# A helical minibinder against a bacterial thioesterase

The surface that this binder covered on its target, a bacterial thioesterase, consisted of several β-strands and an adjoining loop, with a mixture of nonpolar, polar and charged side chains.

Target sequence: MSCSGIMKIPEGYQLFEYVDPFEDLVGPLCFKETGTGDLIFAFEAGPRHANTSGKIHGGMLMTFADFALCLTAIHGLPGERCVTVSLNCEFTAPGEVGDFIQSTAKVVRRTRSLAFVRGEIMAEKRILLNYSAIVKRLPRTNAQRRDKLS

Starting design, a minibinder of 93 residues: SNKLKEEVLREVRKALKIAEKFEDMEEDFFDAGEGSGEEFMEALRKLQKRFQAMSTLVFIKDAVKNQDVSEEQLKKWLEIIAEKIEIIKALAQ

Here is the predicted structure of the unmutated complex.
Amino acid sequence: MSCSGIMKIPEGYQLFEYVDPFEDLVGPLCFKETGTGDLIFAFEAGPRHANTSGKIHGGMLMTFADFALCLTAIHGLPGERCVTVSLNCEFTAPGEVGDFIQSTAKVVRRTRSLAFVRGEIMAEKRILLNYSAIVKRLPRTNAQRRDKLS
Amino acid sequence: SNKLKEEVLREVRKALKIAEKFEDMEEDFFDAGEGSGEEFMEALRKLQKRFQAMSTLVFIKDAVKNQDVSEEQLKKWLEIIAEKIEIIKALAQ
Repeated sequence: MSCSGIMKIPEGYQLFEYVDPFEDLVGPLCFKETGTGDLIFAFEAGPRHANTSGKIHGGMLMTFADFALCLTAIHGLPGERCVTVSLNCEFTAPGEVGDFIQSTAKVVRRTRSLAFVRGEIMAEKRILLNYSAIVKRLPRTNAQRRDKLS
Repeated sequence: SNKLKEEVLREVRKALKIAEKFEDMEEDFFDAGEGSGEEFMEALRKLQKRFQAMSTLVFIKDAVKNQDVSEEQLKKWLEIIAEKIEIIKALAQ
């Protein structure tokens, strides 16, 4: 019965091409590329993401931020991955169960081994979280591709 | 106004070049993974402040190139760029 409870990927969105067990546990976390080449990230907030007050757990929003910032940092750079060194967040409004939660981000600076990324998480017009991060740029090794599981 | 835009572009590029002078030492520190917890946190605090300053500088550079911007705003940006230069230099101490 496990398949009947899995949330569907929203139309036009896709999963990251490499398997991430934690993102799959809390996901699906997904993204799409717009006509201008920019990325939009999304997940559908459900009861399993809620804290004891019924609002979306801050840790879930931080997990989603990390997903979005890392994919933004490596976008267009085949063979690259990253590791988050620092993530700073300002929680500006609560998320609600049932929200379609989205994020966009921008690489502000990319150096030889680091990238600085800024972004935000929103539900429709509400900003839920602002984030900034420093990631270390690394070559990708030994990653399980998702399409080889189909 | 074109003269003022060119001055802003010149000053922001100067500020970014100053920031880049310290990148090798910071990257070497983080690559080595050495130092006490206190030394690591201080290095991380400095890196965060430098990148925040650079974020403002990059925004100004892009905005001057891509938007109609008043002379009043351009003059304010020159003050901000000078402030960021001093912050970046102080972080190199």

Nothing was measured in the laboratory; all structures and effects on binding were computed. Each trial made one change to the parent, meaning the best design up to that point.

## Positions along helices 1 and 2

The first trial made the change F51V in the binder's helix 2. The starting design could not be placed reliably on the target, so the contacts of F51 were unknown. The complex bearing F51V was predicted to be looser than the parent's. Its geometry was also uncertain, although valine plausibly offered too little nonpolar surface.

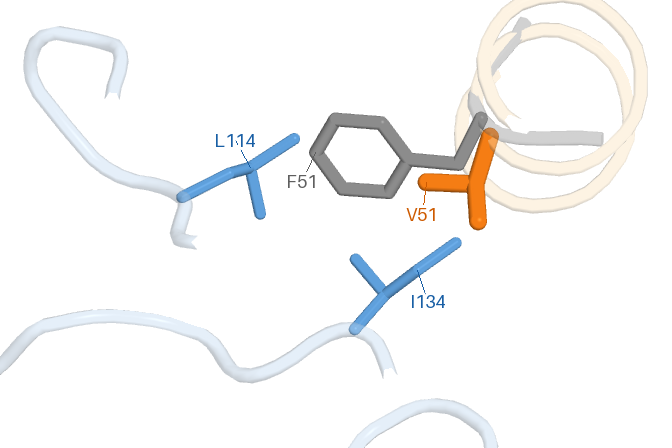
F51V near target L114 and I134, with the parent overlaid on the variant, the old side chain gray, the new one orange and target residues blue. Here and below, any dashes link polar atoms that lie close in one sampled model; a bond that most other predictions lack is treated as absent in the text.

F51Y kept the ring at this still unmapped position and added a hydroxyl. The computed effect on binding was negative. No dependable binding mode emerged, so a dislike of polar groups here could only be conjectured.

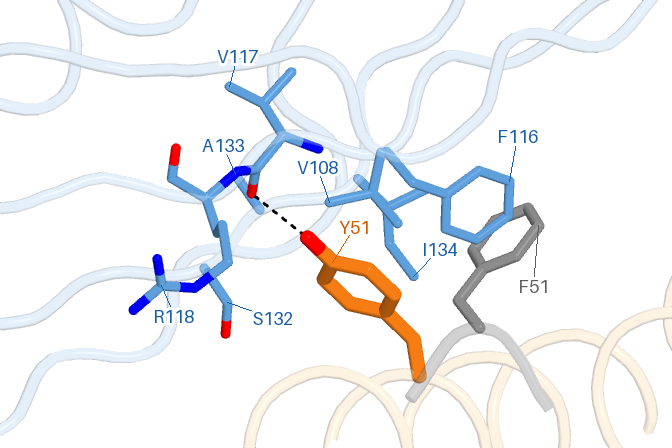
F51Y among target V108, F116, V117, R118, S132, A133 and I134.

F51L exchanged the same ring for a branched aliphatic side chain. In the model, this lowered affinity. The variant's contacts were unresolved, but the results with valine, tyrosine and leucine together suggested a preference for a flat, wholly nonpolar ring.

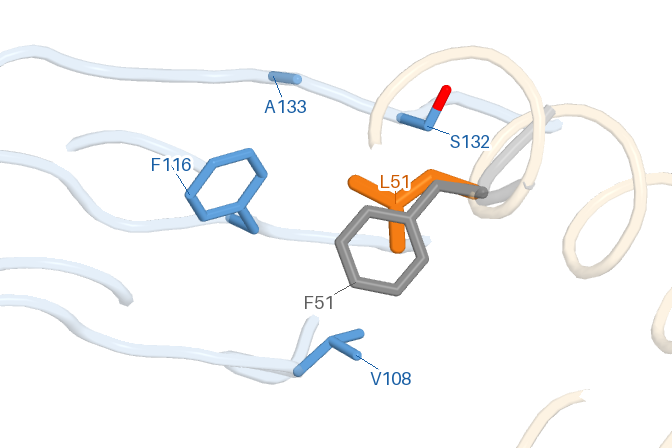
F51L near target V108, F116, S132 and A133, with the parent overlaid.

F30Y added a hydroxyl to a ring in helix 1 whose partners were likewise unknown. On this prediction, the change would make binding weaker. The binder's placement stayed too uncertain to show why.

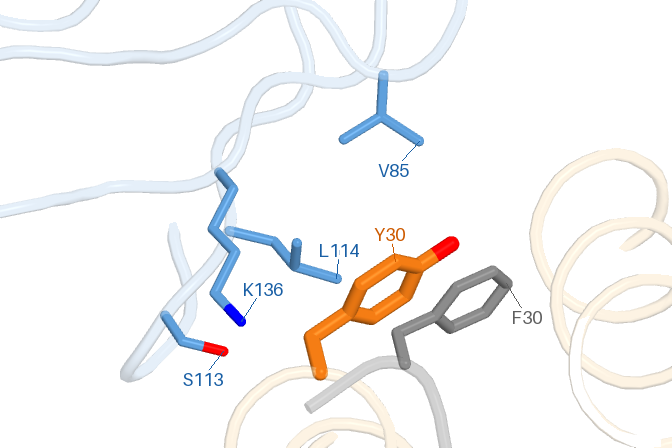
F30Y beside target V85, S113, L114 and K136.

M54Q put a polar amide in place of a helix 2 methionine with no assignable contacts. The modelled complex was about as tight as the parent's. Q54 only grazed target R118, apparently to little advantage, and methionine was retained.

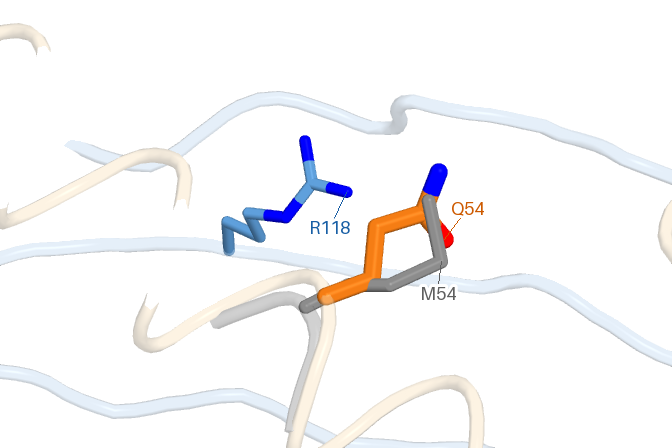
M54Q near target R118, with the parent overlaid.

E20D shortened an acidic side chain in helix 1, again with no known partner. Its predicted effect on binding was negative. Since the charge was conserved, reduced reach or aspartate's lower helix propensity may have mattered, but there were no trustworthy contacts to judge by.

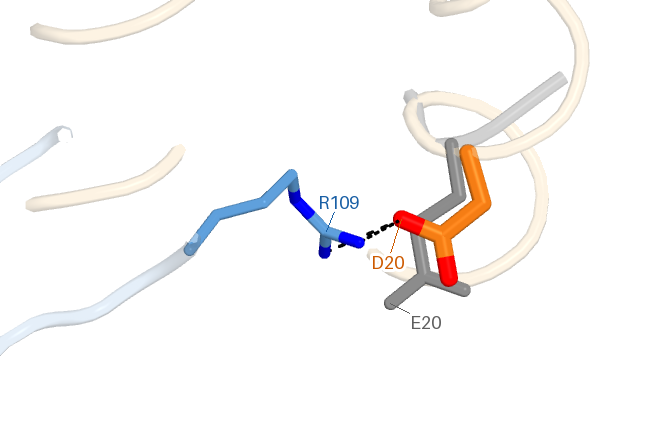
E20D near target R109, with the parent overlaid.

E27N both shortened and neutralized another helix 1 glutamate of undetermined contacts. This lowered the computed affinity. Loss of negative charge beside an arginine-rich surface was a possible cause, though the variant could not be positioned well enough to tell.

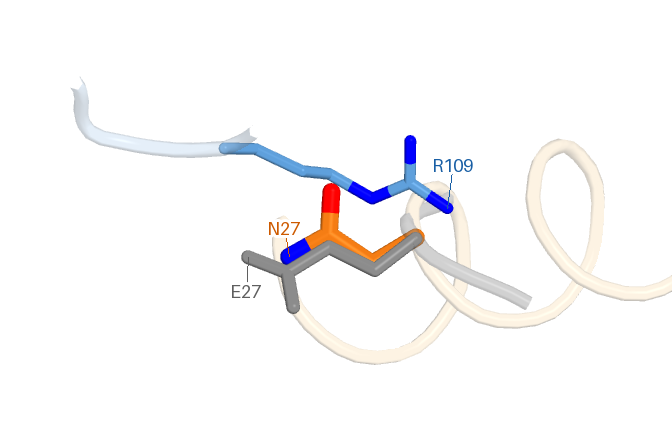
E27N near target R109, with the parent overlaid.

L47M replaced a helix 2 leucine, its neighbours on the target still undefined, with a more flexible, unbranched residue. According to the prediction, binding would be weaker. The uncertain structure offered no explanation, and the starting design remained the parent.

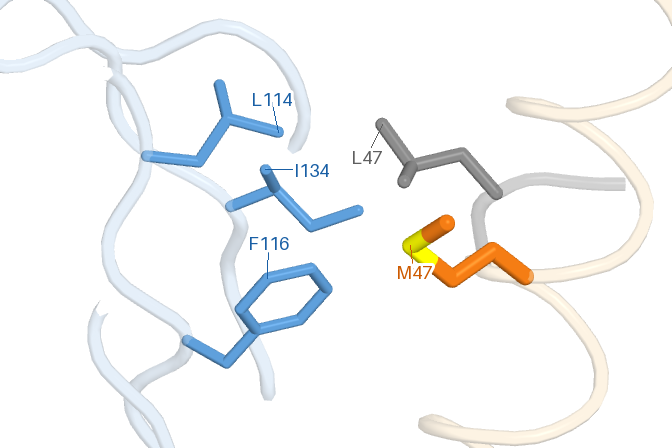
L47M beside target L114, F116 and I134.

## The target's strands and adjoining loop

R50Y replaced a helix 2 arginine of unknown contacts with an uncharged aromatic residue. The resulting complex was predicted to be far tighter than the parent's. The binder now took up a well-defined position, with Y50 resting against target F116. Aromatic packing probably helped, as might the removal of a positive charge near a basic surface. This variant became the parent.

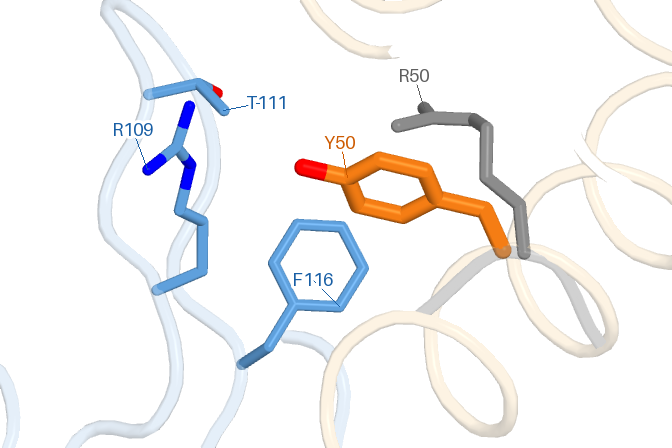
R50Y beside target R109, T111 and F116.

Y50V substituted a small, branched side chain for the ring lying against target F116. The computed effect on binding was strongly negative, and the binder lost its defined placement. Valine was uncharged too, so removing arginine's charge seemed insufficient: the position probably needed tyrosine's reach and broad face.

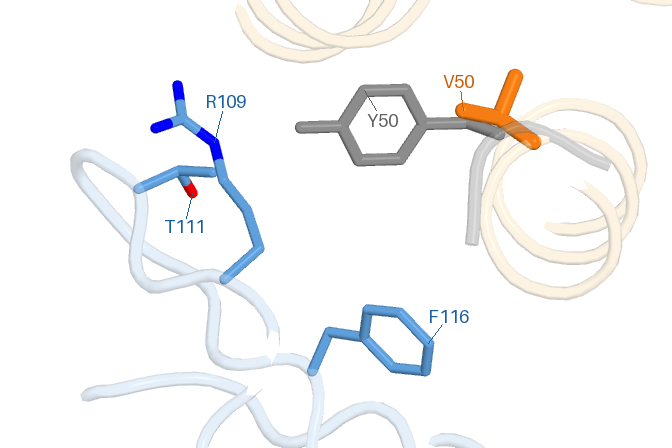
Y50V beside target R109, T111 and F116.

E27Y removed a glutamate that, in this parent, lay against target R112 and S113. It had hydrogen-bonded to their backbones and to the side chains of target T111 and S113, and had formed a salt bridge with R112. The change left predicted affinity about the same.

Y27 made no lasting contact, binder E23 no longer leaned on target T111, and binder D31 lost its salt bridge to target R112. However, the backbones of binder E20 and F22 gained hydrogen bonds to target R109, as did binder D24 to target T111. These gains may have offset the losses. The parent kept E27.

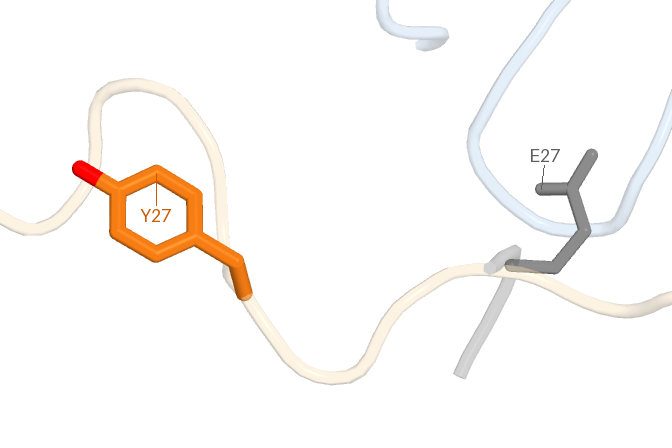
E27Y with the parent overlaid and no target residue near enough to draw.

L47S placed a small polar residue where leucine had nestled against target L114, F116 and I134. On this prediction, binding would be far weaker. The binder no longer had a reliable orientation, probably because serine could not cover that nonpolar patch. The earlier result with methionine suggested that leucine's shape mattered as well.

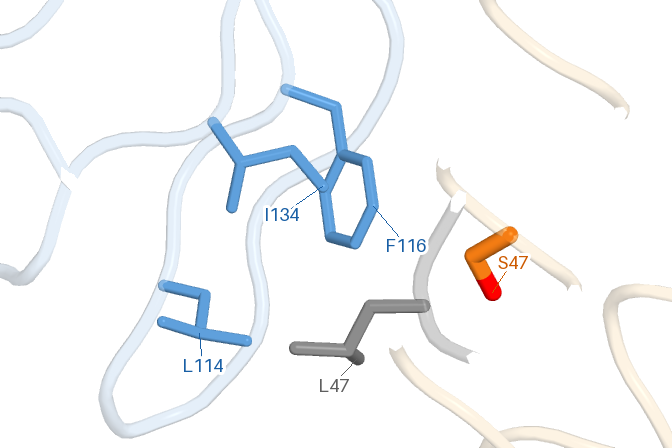
L47S beside target L114, F116 and I134.

## Helix 2 and its surroundings

R45K exchanged one basic residue for another at a position with no persistent target contact. The modelled complex was essentially as tight as the parent's. K45 also stayed free of the target, which likely explained the result, although binder E27 lost its packing and side-chain hydrogen bond with target S113. The change was not kept.

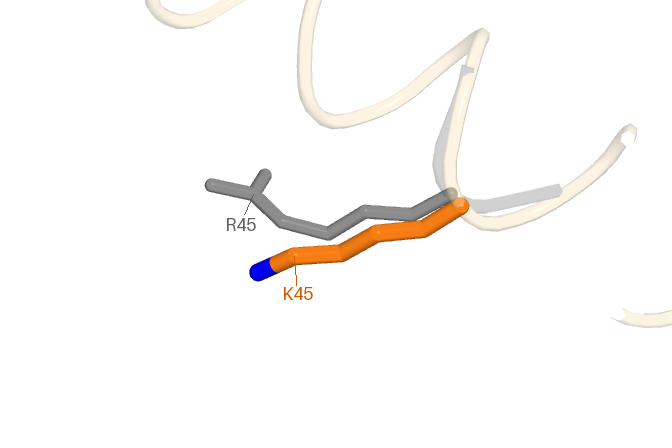
R45K, with no target residue near enough to draw.

F51Y was then tried in the parent carrying Y50, where F51 sat among target V108, F116, V117, R118, S132, A133 and I134. The predicted effect on binding was strongly negative, and the arrangement of the complex became uncertain. This close-fitting site probably had neither room nor a suitable hydrogen-bond partner for a hydroxyl, consistent with the result in the starting design.

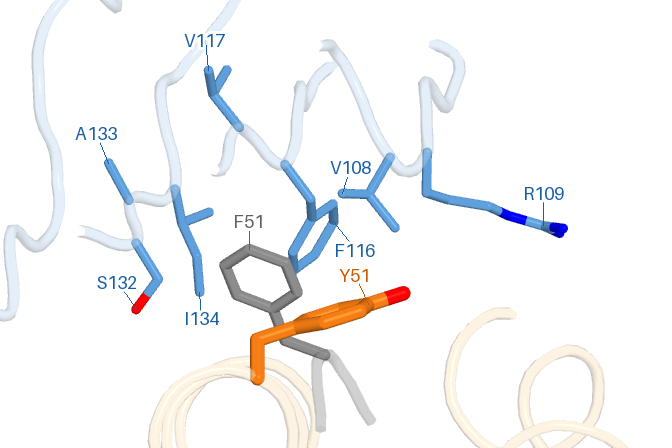
F51Y among target V108, R109, F116, V117, S132, A133 and I134.

F59D replaced a phenylalanine that had no stable contact with the target by a short acidic residue. This raised the computed affinity. D59 formed a salt bridge with target R118, and elsewhere binder F40 settled against target V85. The likely benefit lay in trading an idle nonpolar ring for a charge complementary to the target. F59D joined R50Y in the parent.

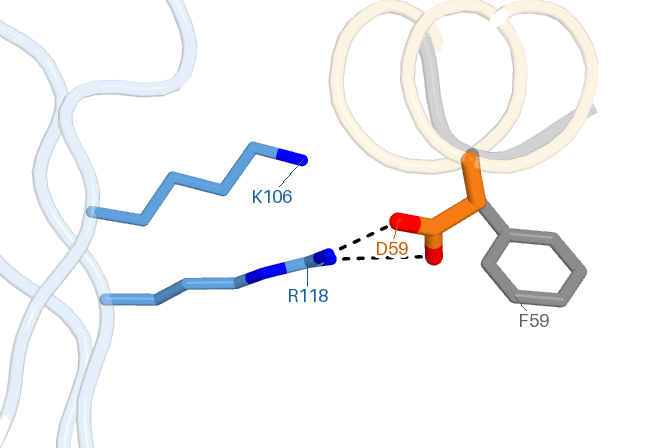
F59D beside target K106 and R118.

## Helix 1 and the target loop

E23K reversed the charge of a residue that formed a salt bridge with target R109 and leaned on target T111. By this prediction, binding would be far weaker. K23 found no steady partner, and the contact between binder F40 and target V85 disappeared. Lysine presumably turned attraction to R109 into repulsion, and E23 stayed.

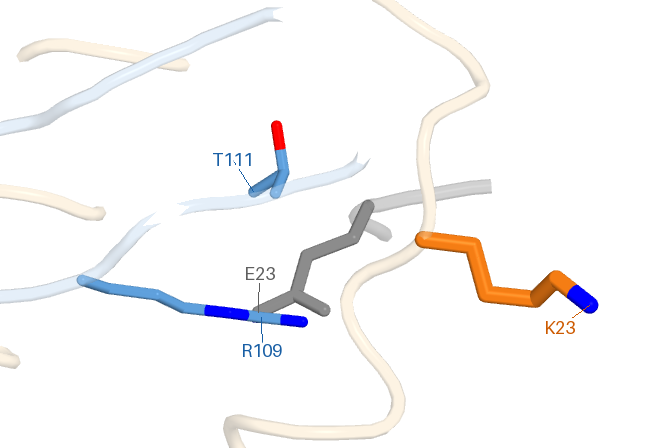
E23K beside target R109 and T111.

E27D shortened a side chain while preserving its charge. In the current parent, E27 touched target R112 and S113 and hydrogen-bonded to both the backbone and side chain of S113. The complex bearing E27D was predicted to be tighter.

D27 hydrogen-bonded to target T111, S113 and the backbone of R112, while still lying against R112. Binder D59 also gained a salt bridge to target K106. The shorter carboxylate seemed to fit the loop better, and the poorer showing of asparagine, albeit in a different parent, suggested that shortening alone was not enough. E27D was carried forward.

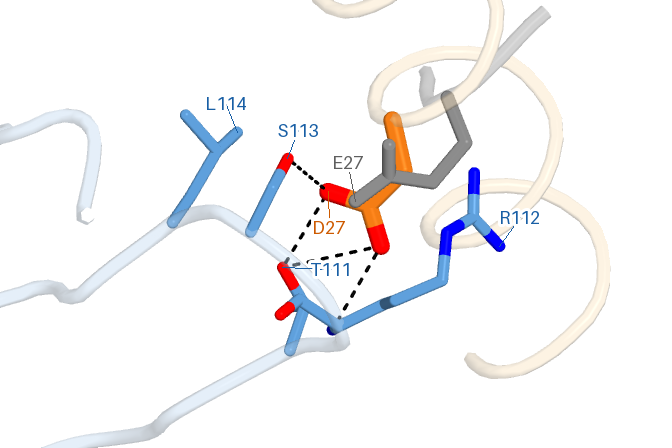
E27D beside target T111, R112, S113 and L114.

E26M put a flexible nonpolar side chain in place of a glutamate with no sustained target contact. The computed effect on binding was positive. M26 only brushed target L114, but binder D27 now pressed against target S113 and binder F30 against target V85, while binder D59 lost its salt bridge to target K106. So light a direct contact hardly explained the gain, which may have come from better seating of helix 1. The change was kept.

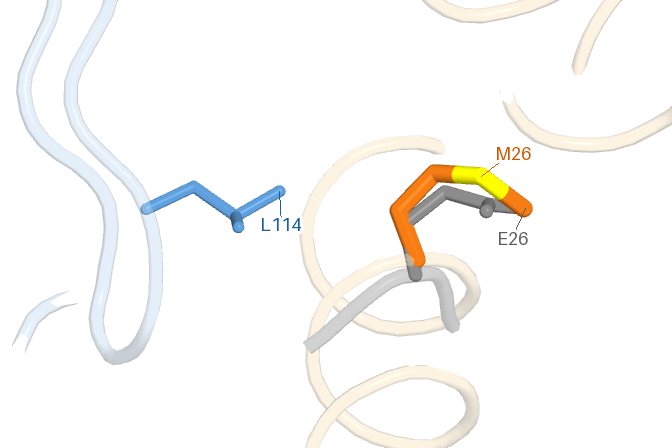
E26M beside target L114.

## The interface as a whole

The best design overall combined R50Y, F59D, E27D and E26M. It was predicted to bind far better than the starting design, and its interface was modelled with confidence.

Final sequence: SNKLKEEVLREVRKALKIAEKFEDMMDDFFDAGEGSGEEFMEALRKLQKYFQAMSTLVDIKDAVKNQDVSEEQLKKWLEIIAEKIEIIKALAQ

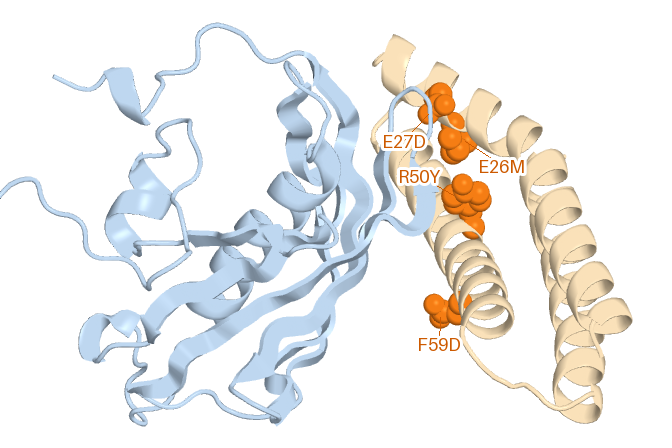
The final complex, with the target pale blue, the binder pale orange and side chains that differ from the start as orange spheres.

The predictions favored a closely fitted nonpolar centre on the target's strands. Binder L47 covered target L114, F116 and I134, Y50 met target F116, and F51 filled the site around target V108, F116 and I134. These positions preferred leucine, an aromatic ring and an unsubstituted phenyl ring, respectively. Binder F30 and F40 extended the packing to target V85, and binder M54 and V58 to target V108.

Around that centre, the predictions favored acidic side chains facing the target's basic rim. Binder E23 paired with target R109, and binder D59 with target R118. Binder D28 and D31 paired with target R112, and binder D62 with target K106, although no trial varied them. At binder position 27, aspartate suited the target loop best, but the neutral result with tyrosine suggested that other contacts could stand in for an acid there. Methionine was preferred to glutamate at binder position 26.

The changes to avoid, on these predictions, were shrinking or reshaping the binder's central side chains, adding a hydroxyl to F51 or F30, and placing a positive charge at position 23 or 50.